Engineer: How does a small protein cover greasy helical side chains while also satisfying the backbone hydrogen bonds of an exposed strand edge? This site, on the RusA family crossover junction endodeoxyribonuclease of Auritidibacter ignavus, presents both.

The target: MTPDEILGLPEGYLSLLAQEPSIEFTVPGNPVPKGRPRVTKTGHTYTPERTLNAELAILTAYTKAGGRKHHNKTTRFTVVMIFDLDHRRRVDIDNLQKTVLDGLNKWAWADDTQVTKVHAMKRHVPKGQAKTTITIYQHDPT

The starting minibinder: GIEVLFVVENEEEEKAFVEKIFNRLPVAEKYMKENVKKDSEKQKELLKQFKELAKKLKKPEGSKLFFDDPEIKKIVRDLVRLFLEFLKQ

Predicted complex (target, then binder):
């Protein structure tokens, strides 16, 4: 019987809880969902400015917290995301996750396939207290 | 391969998730009490440390949530580490 089975928890959860995170940081402002690409009059596609600015804000916060560029393709990552929204407009949590993963891709990890687990949460907070808290754990390959 | 993802979409689901974790720590303590080997001083020490540390753990109150409190997160991490080390003995 595994330790997780003894406690009635999902497989691997206790080992995650036992780890110290490699980094944890906060991005101020309302979480921004990944926007669909837009098309110019000449037929070129581009990412909306709001999405690009959100991705840059996430990477900026990561580097200000001491985050390093990771070049190896063997380390695996679990990412915990807490989205604090100060509005009640509908937003899909999957699109919020995409902004974070895309903002950190090729910097926090070399390849997005290195992120093997994501835990995400939306919360409602008072006006002016919106933020995103991101915690990253590193694991050896199995 | 990507493992199973979970999503907590509101405050009520977060509270239920947190309470599940807090409700499982007493199960870990009970298991350690029932499985301590008479001749293992290490297991006895780990159980003692677990009991003492568990007294410091308080459930989050009001709008203060488990994921916002680094001291509560550290205590839970240390309790889990003690439990895992006990099982290795």
């Amino acid at each position: 019987m595994t330790p997780d089975e003894i406690l009635g928890l999902p497989e691997g959860y206790l080992s995650l809880l036992a780890q110290e995170p490699s980094i944890e940081f906060t991005v101020p402002g309302n979480p921004v969902p990944k926007g669909r690409p837009r098309v110019t009059k000449t037929g070129h596609t581009y990412t909306p400015e709001r999405t690009l600015n959100a991705e840059l804000a996430i990477l900026t916060a990561y580097t200000k917290a001491g985050g390093r560029k990771h070049h190896n393709k063997t380390t695996r990552f679990t990412v915990v995301m807490i989205f604090d929204l100060d509005h009640r407009r509908r937003v899909d949590i999957d699109n919020l996750q995409k902004t974070v993963l895309d903002g950190l891709n090729k910097w926090a990890w070399a390849d997005d396939t290195q992120v093997t687990k994501v835990h995400a949460m939306k919360r409602h907070v008072p006006k002016g207290q919106a933020k995103t808290t991101i915690t990253i754990y590193q694991h050896d390959p199995t | 391969g990507i493992e199973v993802l979970f999503v907590v979409e509101n405050e009520e689901e977060e509270k239920a998730f947190v309470e599940k974790i807090f409700n499982r720590l007493p199960v870990a303590e009970k298991y350690m009490k029932e499985n301590v080997k008479k001749d293992s001083e290490k297991q006895k020490e780990l159980l003692k440390q677990f009991k003492e540390l568990a007294k410091k753990l308080k459930k989050p109150e009001g709008s203060k949530l488990f994921f916002d409190d680094p001291e509560i997160k550290k205590i839970v991490r240390d309790l889990v580490r003690l439990f895992l080390e006990f099982l290795k003995q």

Analyst: Every structure and binding effect here is computed, not measured. Each variant is compared with the template, meaning the best design so far.

Engineer: What does V7M+L84Y do? Binder Val7, on the strand, touches target Ile93, while Leu84, on helix 4, meets target Pro3.

Analyst: It ranks lower, with no reliable bound arrangement. Either larger side chain might crowd the interface, but there are no contacts to check.

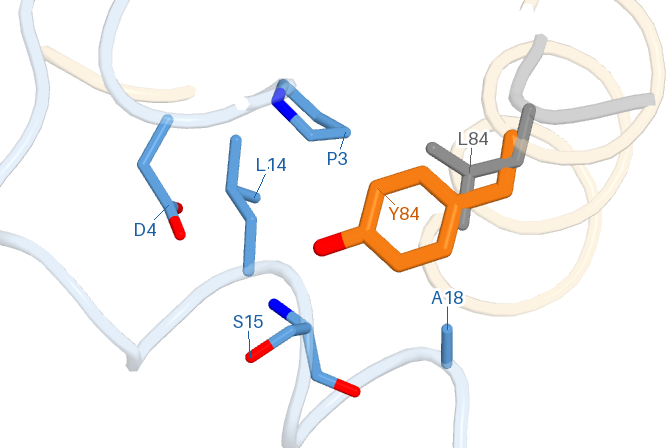
L84Y near target Pro3, Leu14 and Ala18, with the old side chain gray, the new one orange and target residues blue. Each close-up shows one of several predicted models, with close polar atoms joined by dashes; a bond that most other predictions lack is treated as absent in the text.

Engineer: And L5Y+R81N? Binder Leu5 rests on target Lys117, and Arg81 lies against target Ala18, hydrogen bonding to its backbone.

Analyst: The pair is predicted to be harmless, but is not kept. Tyr5 adds target Thr116, and Asn81 preserves both Ala18 interactions, suggesting a short amide suffices there.

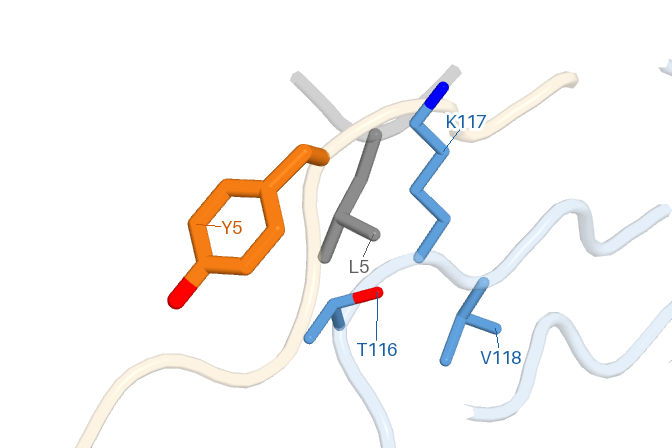
L5Y beside target Thr116, Lys117 and Val118.

Engineer: What about N10Q+L84V? The binder's loop residue Asn10 only grazes target Lys122, and Leu84 covers target Pro3.

Analyst: This ranks far lower, and the binder cannot be placed with confidence. Both variants replacing Leu84 suffer, so leucine's shape may matter, though each carries a second mutation.

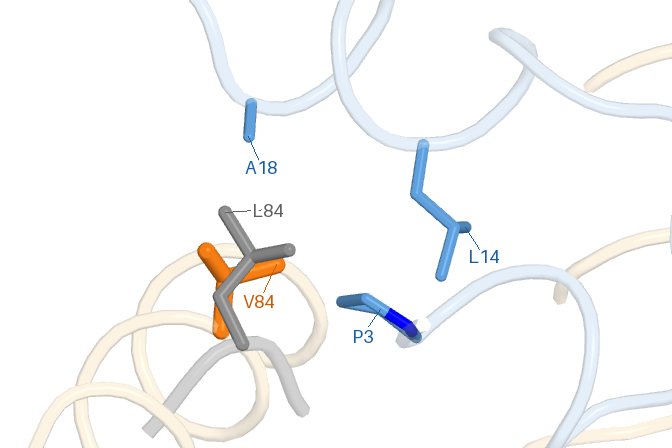
L84V near target Pro3, Leu14 and Ala18.

Engineer: D39E+K44Q changes a binder loop and helix 2, at positions without lasting target contact.

Analyst: The ranking hardly moves, and the template stays. Neither new residue engages the target, which probably explains it.

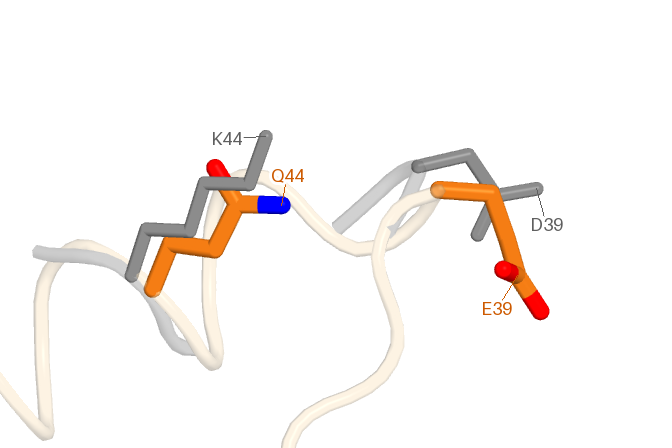
D39E+K44Q, with no target residue close enough to draw.

Engineer: How does V80A+R81N fare? On helix 4, Val80 sits against target Leu14, Leu17 and Ala18, beside Arg81 and its bond to Ala18.

Analyst: It ranks higher and becomes the template. Ala80 touches target Leu17 and Ala18, Asn81 keeps the backbone bond, and binder Leu84 gains target Leu14. A smaller residue at 80 may let the helix settle better, though that mutation is not isolated.

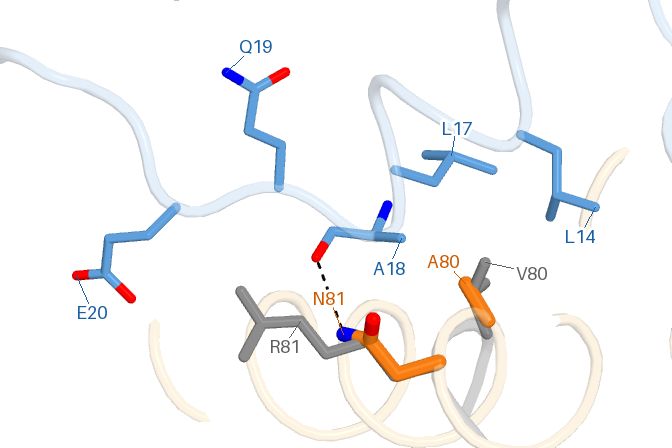
V80A+R81N against target Leu14, Leu17 and Ala18.

Engineer: Take F66L+R77S. Binder Phe66, on helix 3, has no stable target partner, while Arg77, on helix 4, lies along target Ala18, Gln19 and Glu20.

Analyst: That is expected to hurt. Leu66 also lacks a partner, and Ser77 hydrogen bonds to the backbone of target Leu17 but gives up arginine's packing. One bond probably cannot replace that coverage.

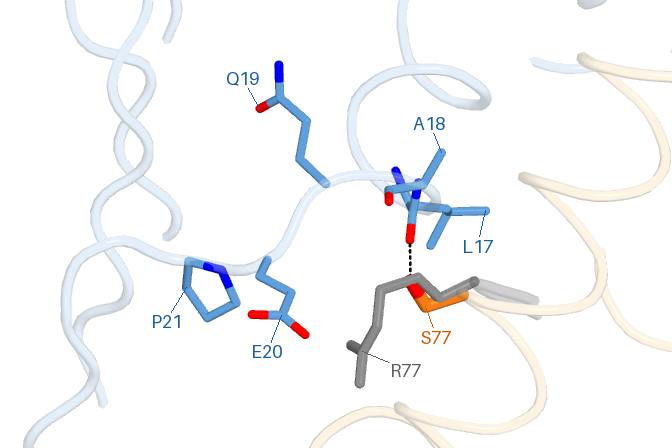
R77S beside target Leu17, Ala18, Gln19 and Glu20.

Engineer: And N81H+L87V? Binder Asn81 bonds to target Ala18, and Leu87, further along the helix, covers target Pro3 and Ile6.

Analyst: The variant ranks lower. His81 loses the hydrogen bond, Val87 no longer reaches Ile6, and backbone bonds to target Val118 and Ala120 disappear. Any of these losses could contribute.

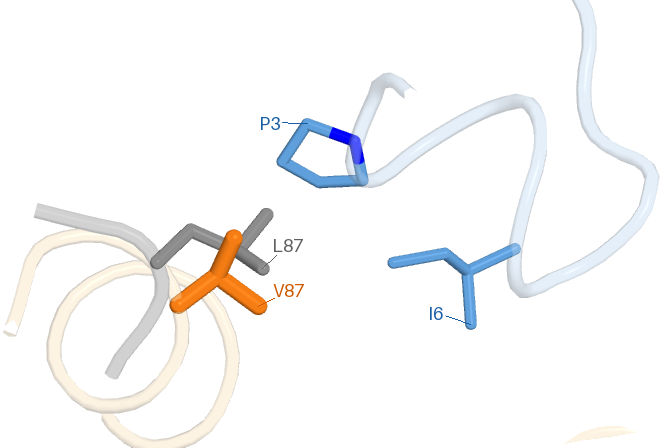
L87V near target Pro3 and Ile6.

Engineer: What of F66L+V76N? Binder Phe66 has no steady hold on the target, and Val76, on helix 4, just brushes target Leu17.

Analyst: It ranks far higher, and both mutations join the template. Neither new residue makes a lasting target contact. Elsewhere, a salt bridge forms between binder Glu11 and target Arg88, while one between binder Glu9 and target Lys122 goes. The contacts do not explain so large a gain.

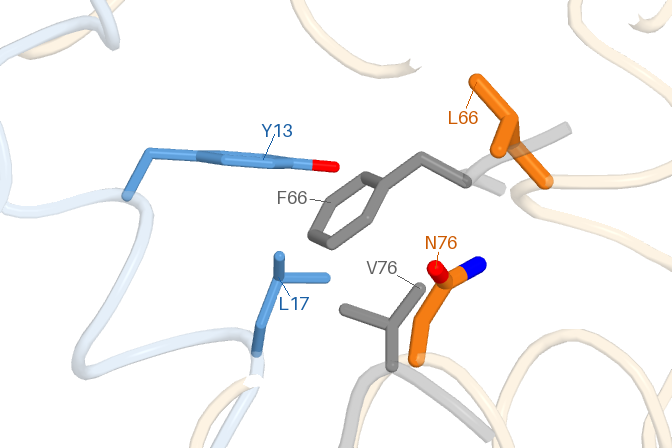
F66L+V76N with target Tyr13 and Leu17.

Engineer: Consider L5Y+V7I. Binder Leu5 touches target Lys117 and His119 and pairs backbones with Val118; binder Val7 meets target Ile93.

Analyst: It ranks about level and is not adopted. Tyr5 adds contact with target Gly12 and a hydrogen bond to Lys117, while Ile7 keeps Ile93. Extra contacts need not improve predicted binding.

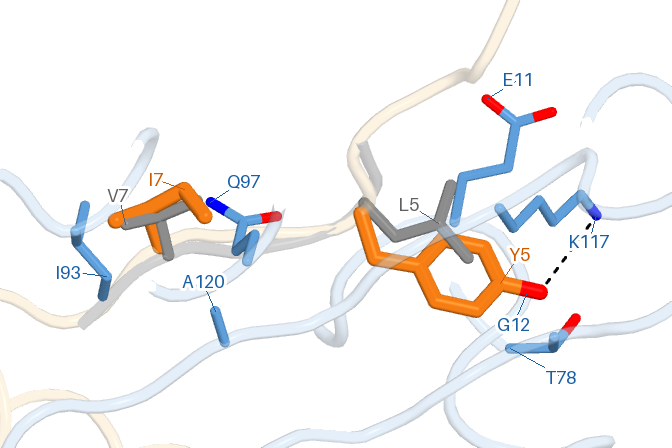
L5Y+V7I near target Gly12, Ile93 and Lys117.

Engineer: And I2P+V27I? Ile2, in the binder's opening loop, touches target Val115, Lys117 and Val118. Val27, on helix 1, meets target Leu7.

Analyst: The pair is expected to help and is carried forward. Pro2 adds target Thr116, and Ile27 stays on Leu7. Proline may stiffen the segment beside the target strand, or isoleucine may fill space better; their shares cannot be separated.

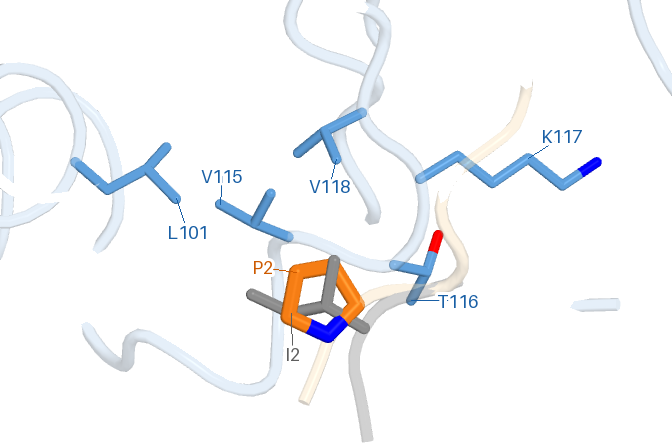
I2P against target Val115, Thr116, Lys117 and Val118.

Engineer: What about L5Y+K38E? Binder Leu5 still lies on target Lys117 and His119, and loop residue Lys38 has no regular target contact.

Analyst: This is predicted to be harmless, leaving the template unchanged. Tyr5 now leans on target Val118 without the backbone bond, and Glu38 stays unengaged. Tyrosine seems tolerated at position 5 without offering an advantage.

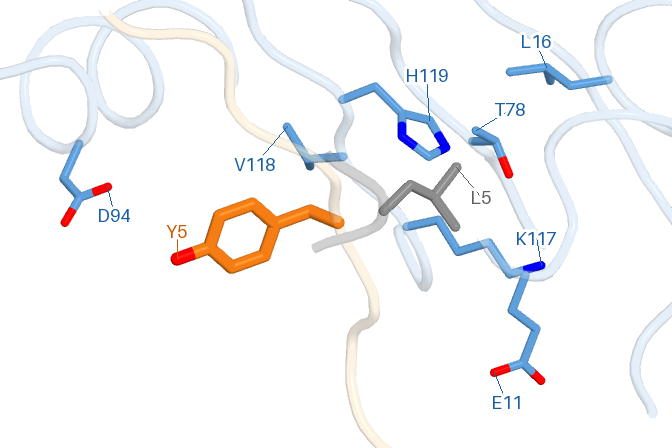
L5Y near target Lys117, Val118 and His119.

Engineer: How about K20Y+D68T? Lys20, on binder helix 1, skims target Gly8, Leu9 and Pro10. Asp68, on helix 3, forms a salt bridge with target Arg123.

Analyst: Together they are predicted to be harmful. Tyr20 bonds to the Gly8 backbone, but Arg123 loses both the bridge and its hydrogen bond with binder Ser63. Those losses plausibly outweigh the new bond.

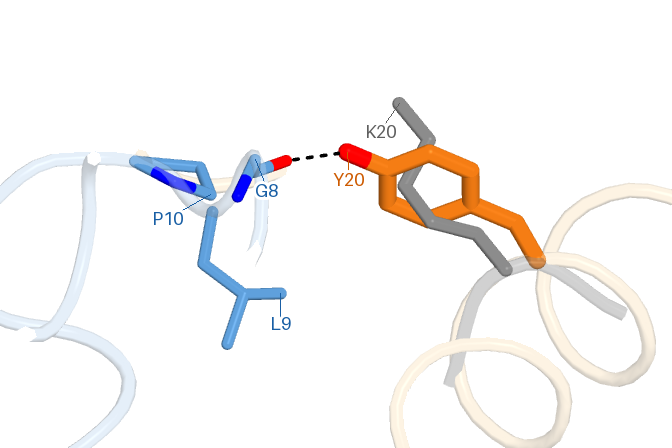
K20Y beside target Gly8, Leu9 and Pro10.

Engineer: R77N+F83A alters helix 4, where Arg77 spans target Leu17 through Glu20 and Phe83 contacts target Leu7 and Leu14.

Analyst: It ranks far lower. Asn77 bonds to the backbone of Leu17 and Ala18, while Ala83 scarcely reaches Leu7. Shrinking both side chains probably uncovers too much surface.

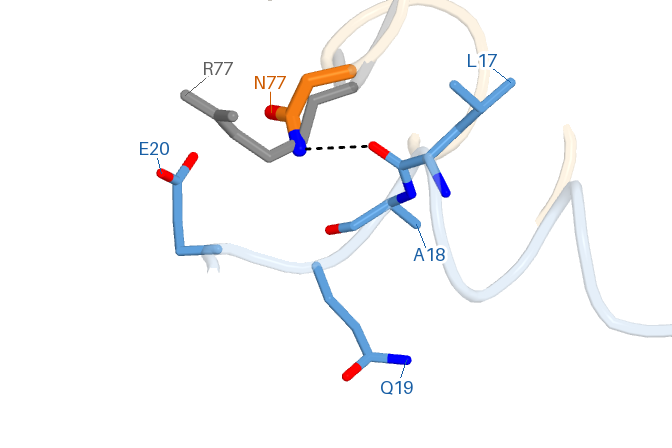
R77N alongside target Leu17 through Glu20.

Engineer: And E9D+R77I? Binder Glu9, just past the strand, rests on target Ile93, and Arg77 covers target Leu17 through Glu20.

Analyst: These are expected to hurt. Asp9 keeps Ile93 and gains a salt bridge with target Lys122, but Ile77 touches only Leu17, and binder Asn81 loses its backbone bond. Every replacement of Arg77 covers less, suggesting its reach matters, though none comes alone.

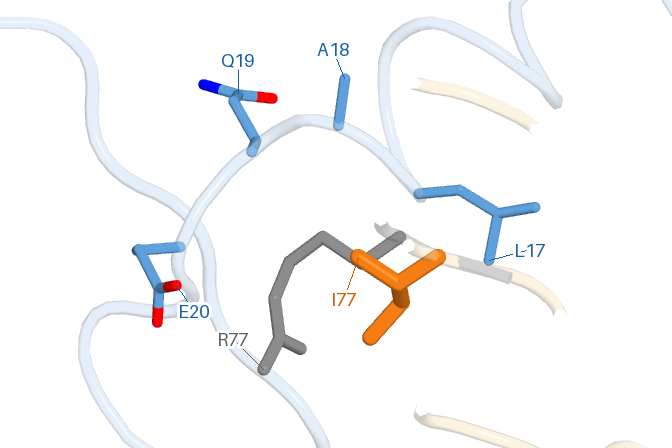
R77I alongside target Leu17 through Glu20.

Engineer: What does V7T+R24A do? Binder Val7 contacts target Ile93, and Arg24, on helix 1, lies against target Leu7 and Leu9.

Analyst: The rank is essentially unchanged, so the template stands. Thr7 only grazes target Ile93, Gln97 and Ala120. Ala24 retains both leucines, so that packing apparently needs little of arginine's length.

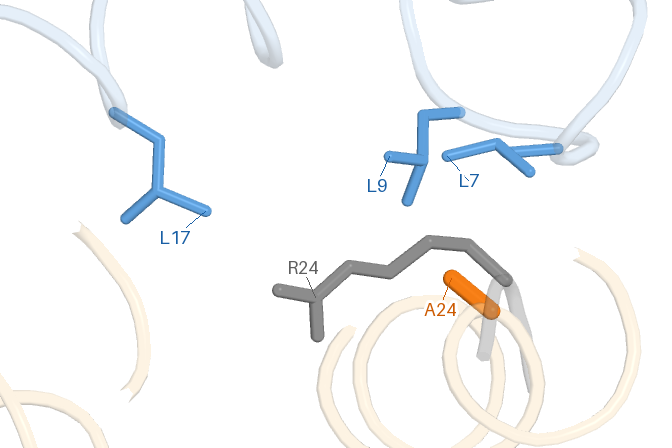
R24A near target Leu7, Leu9 and Leu17.

Engineer: And Y31F+A80K? Tyr31, on binder helix 1, touches target Ile6, and Ala80 now meets target Leu14, Leu17 and Ala18.

Analyst: The combination is predicted to be very harmful. Both new residues keep those partners, though binder Arg77 loses target Leu17. Placing a long, charged lysine among nonpolar groups is the likely cost, but removing the tyrosine hydroxyl could contribute.

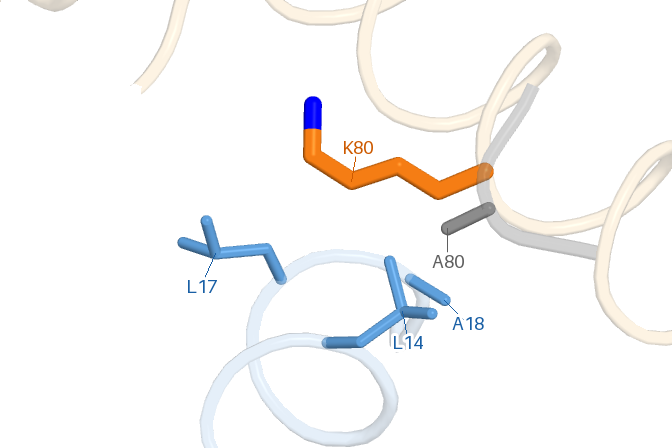
A80K against target Leu14, Leu17 and Ala18.

Engineer: Which design comes out best overall?

Analyst: The one carrying I2P+V27I+F66L+V76N+V80A+R81N. It ranks far higher than the start, with a confidently predicted interface.

Its sequence: GPEVLFVVENEEEEKAFVEKIFNRLPIAEKYMKENVKKDSEKQKELLKQFKELAKKLKKPEGSKLLFDDPEIKKINRDLANLFLEFLKQ

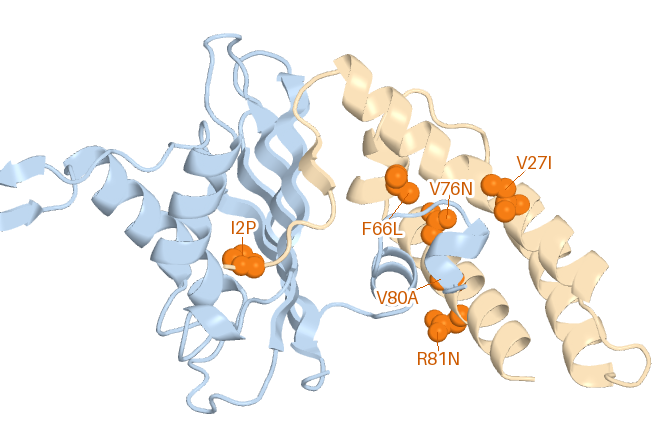
The final complex, with the target pale blue, the binder pale orange and side chains differing from the start as orange spheres.

Engineer: So what does this target want from a binder?

Analyst: The predictions favor backbone pairing from binder Glu3, Leu5, Phe6 and Val8 to target Thr116, Val118, Ala120 and Lys122, preceded by Pro2. They also favor nonpolar cover for target Pro3, Ile6, Leu7 and Leu14, supplied by binder Ile27, Tyr31, Phe83, Leu84 and Leu87.

Around target Ala18, the preferred binder residues are a long arginine at 77, a small alanine at 80 and a hydrogen bond donor such as asparagine at 81. Binder Asp68 complements target Arg123, and binder Leu66 with Asn76 is favored for unclear reasons. Binder positions 5 and 24 appear more forgiving.

The predictions argue against shortening Arg77, putting lysine at 80, replacing Leu84, trimming Phe83 or Leu87, and removing the acid at 68. Because the mutations come in pairs, each single-position preference remains an inference.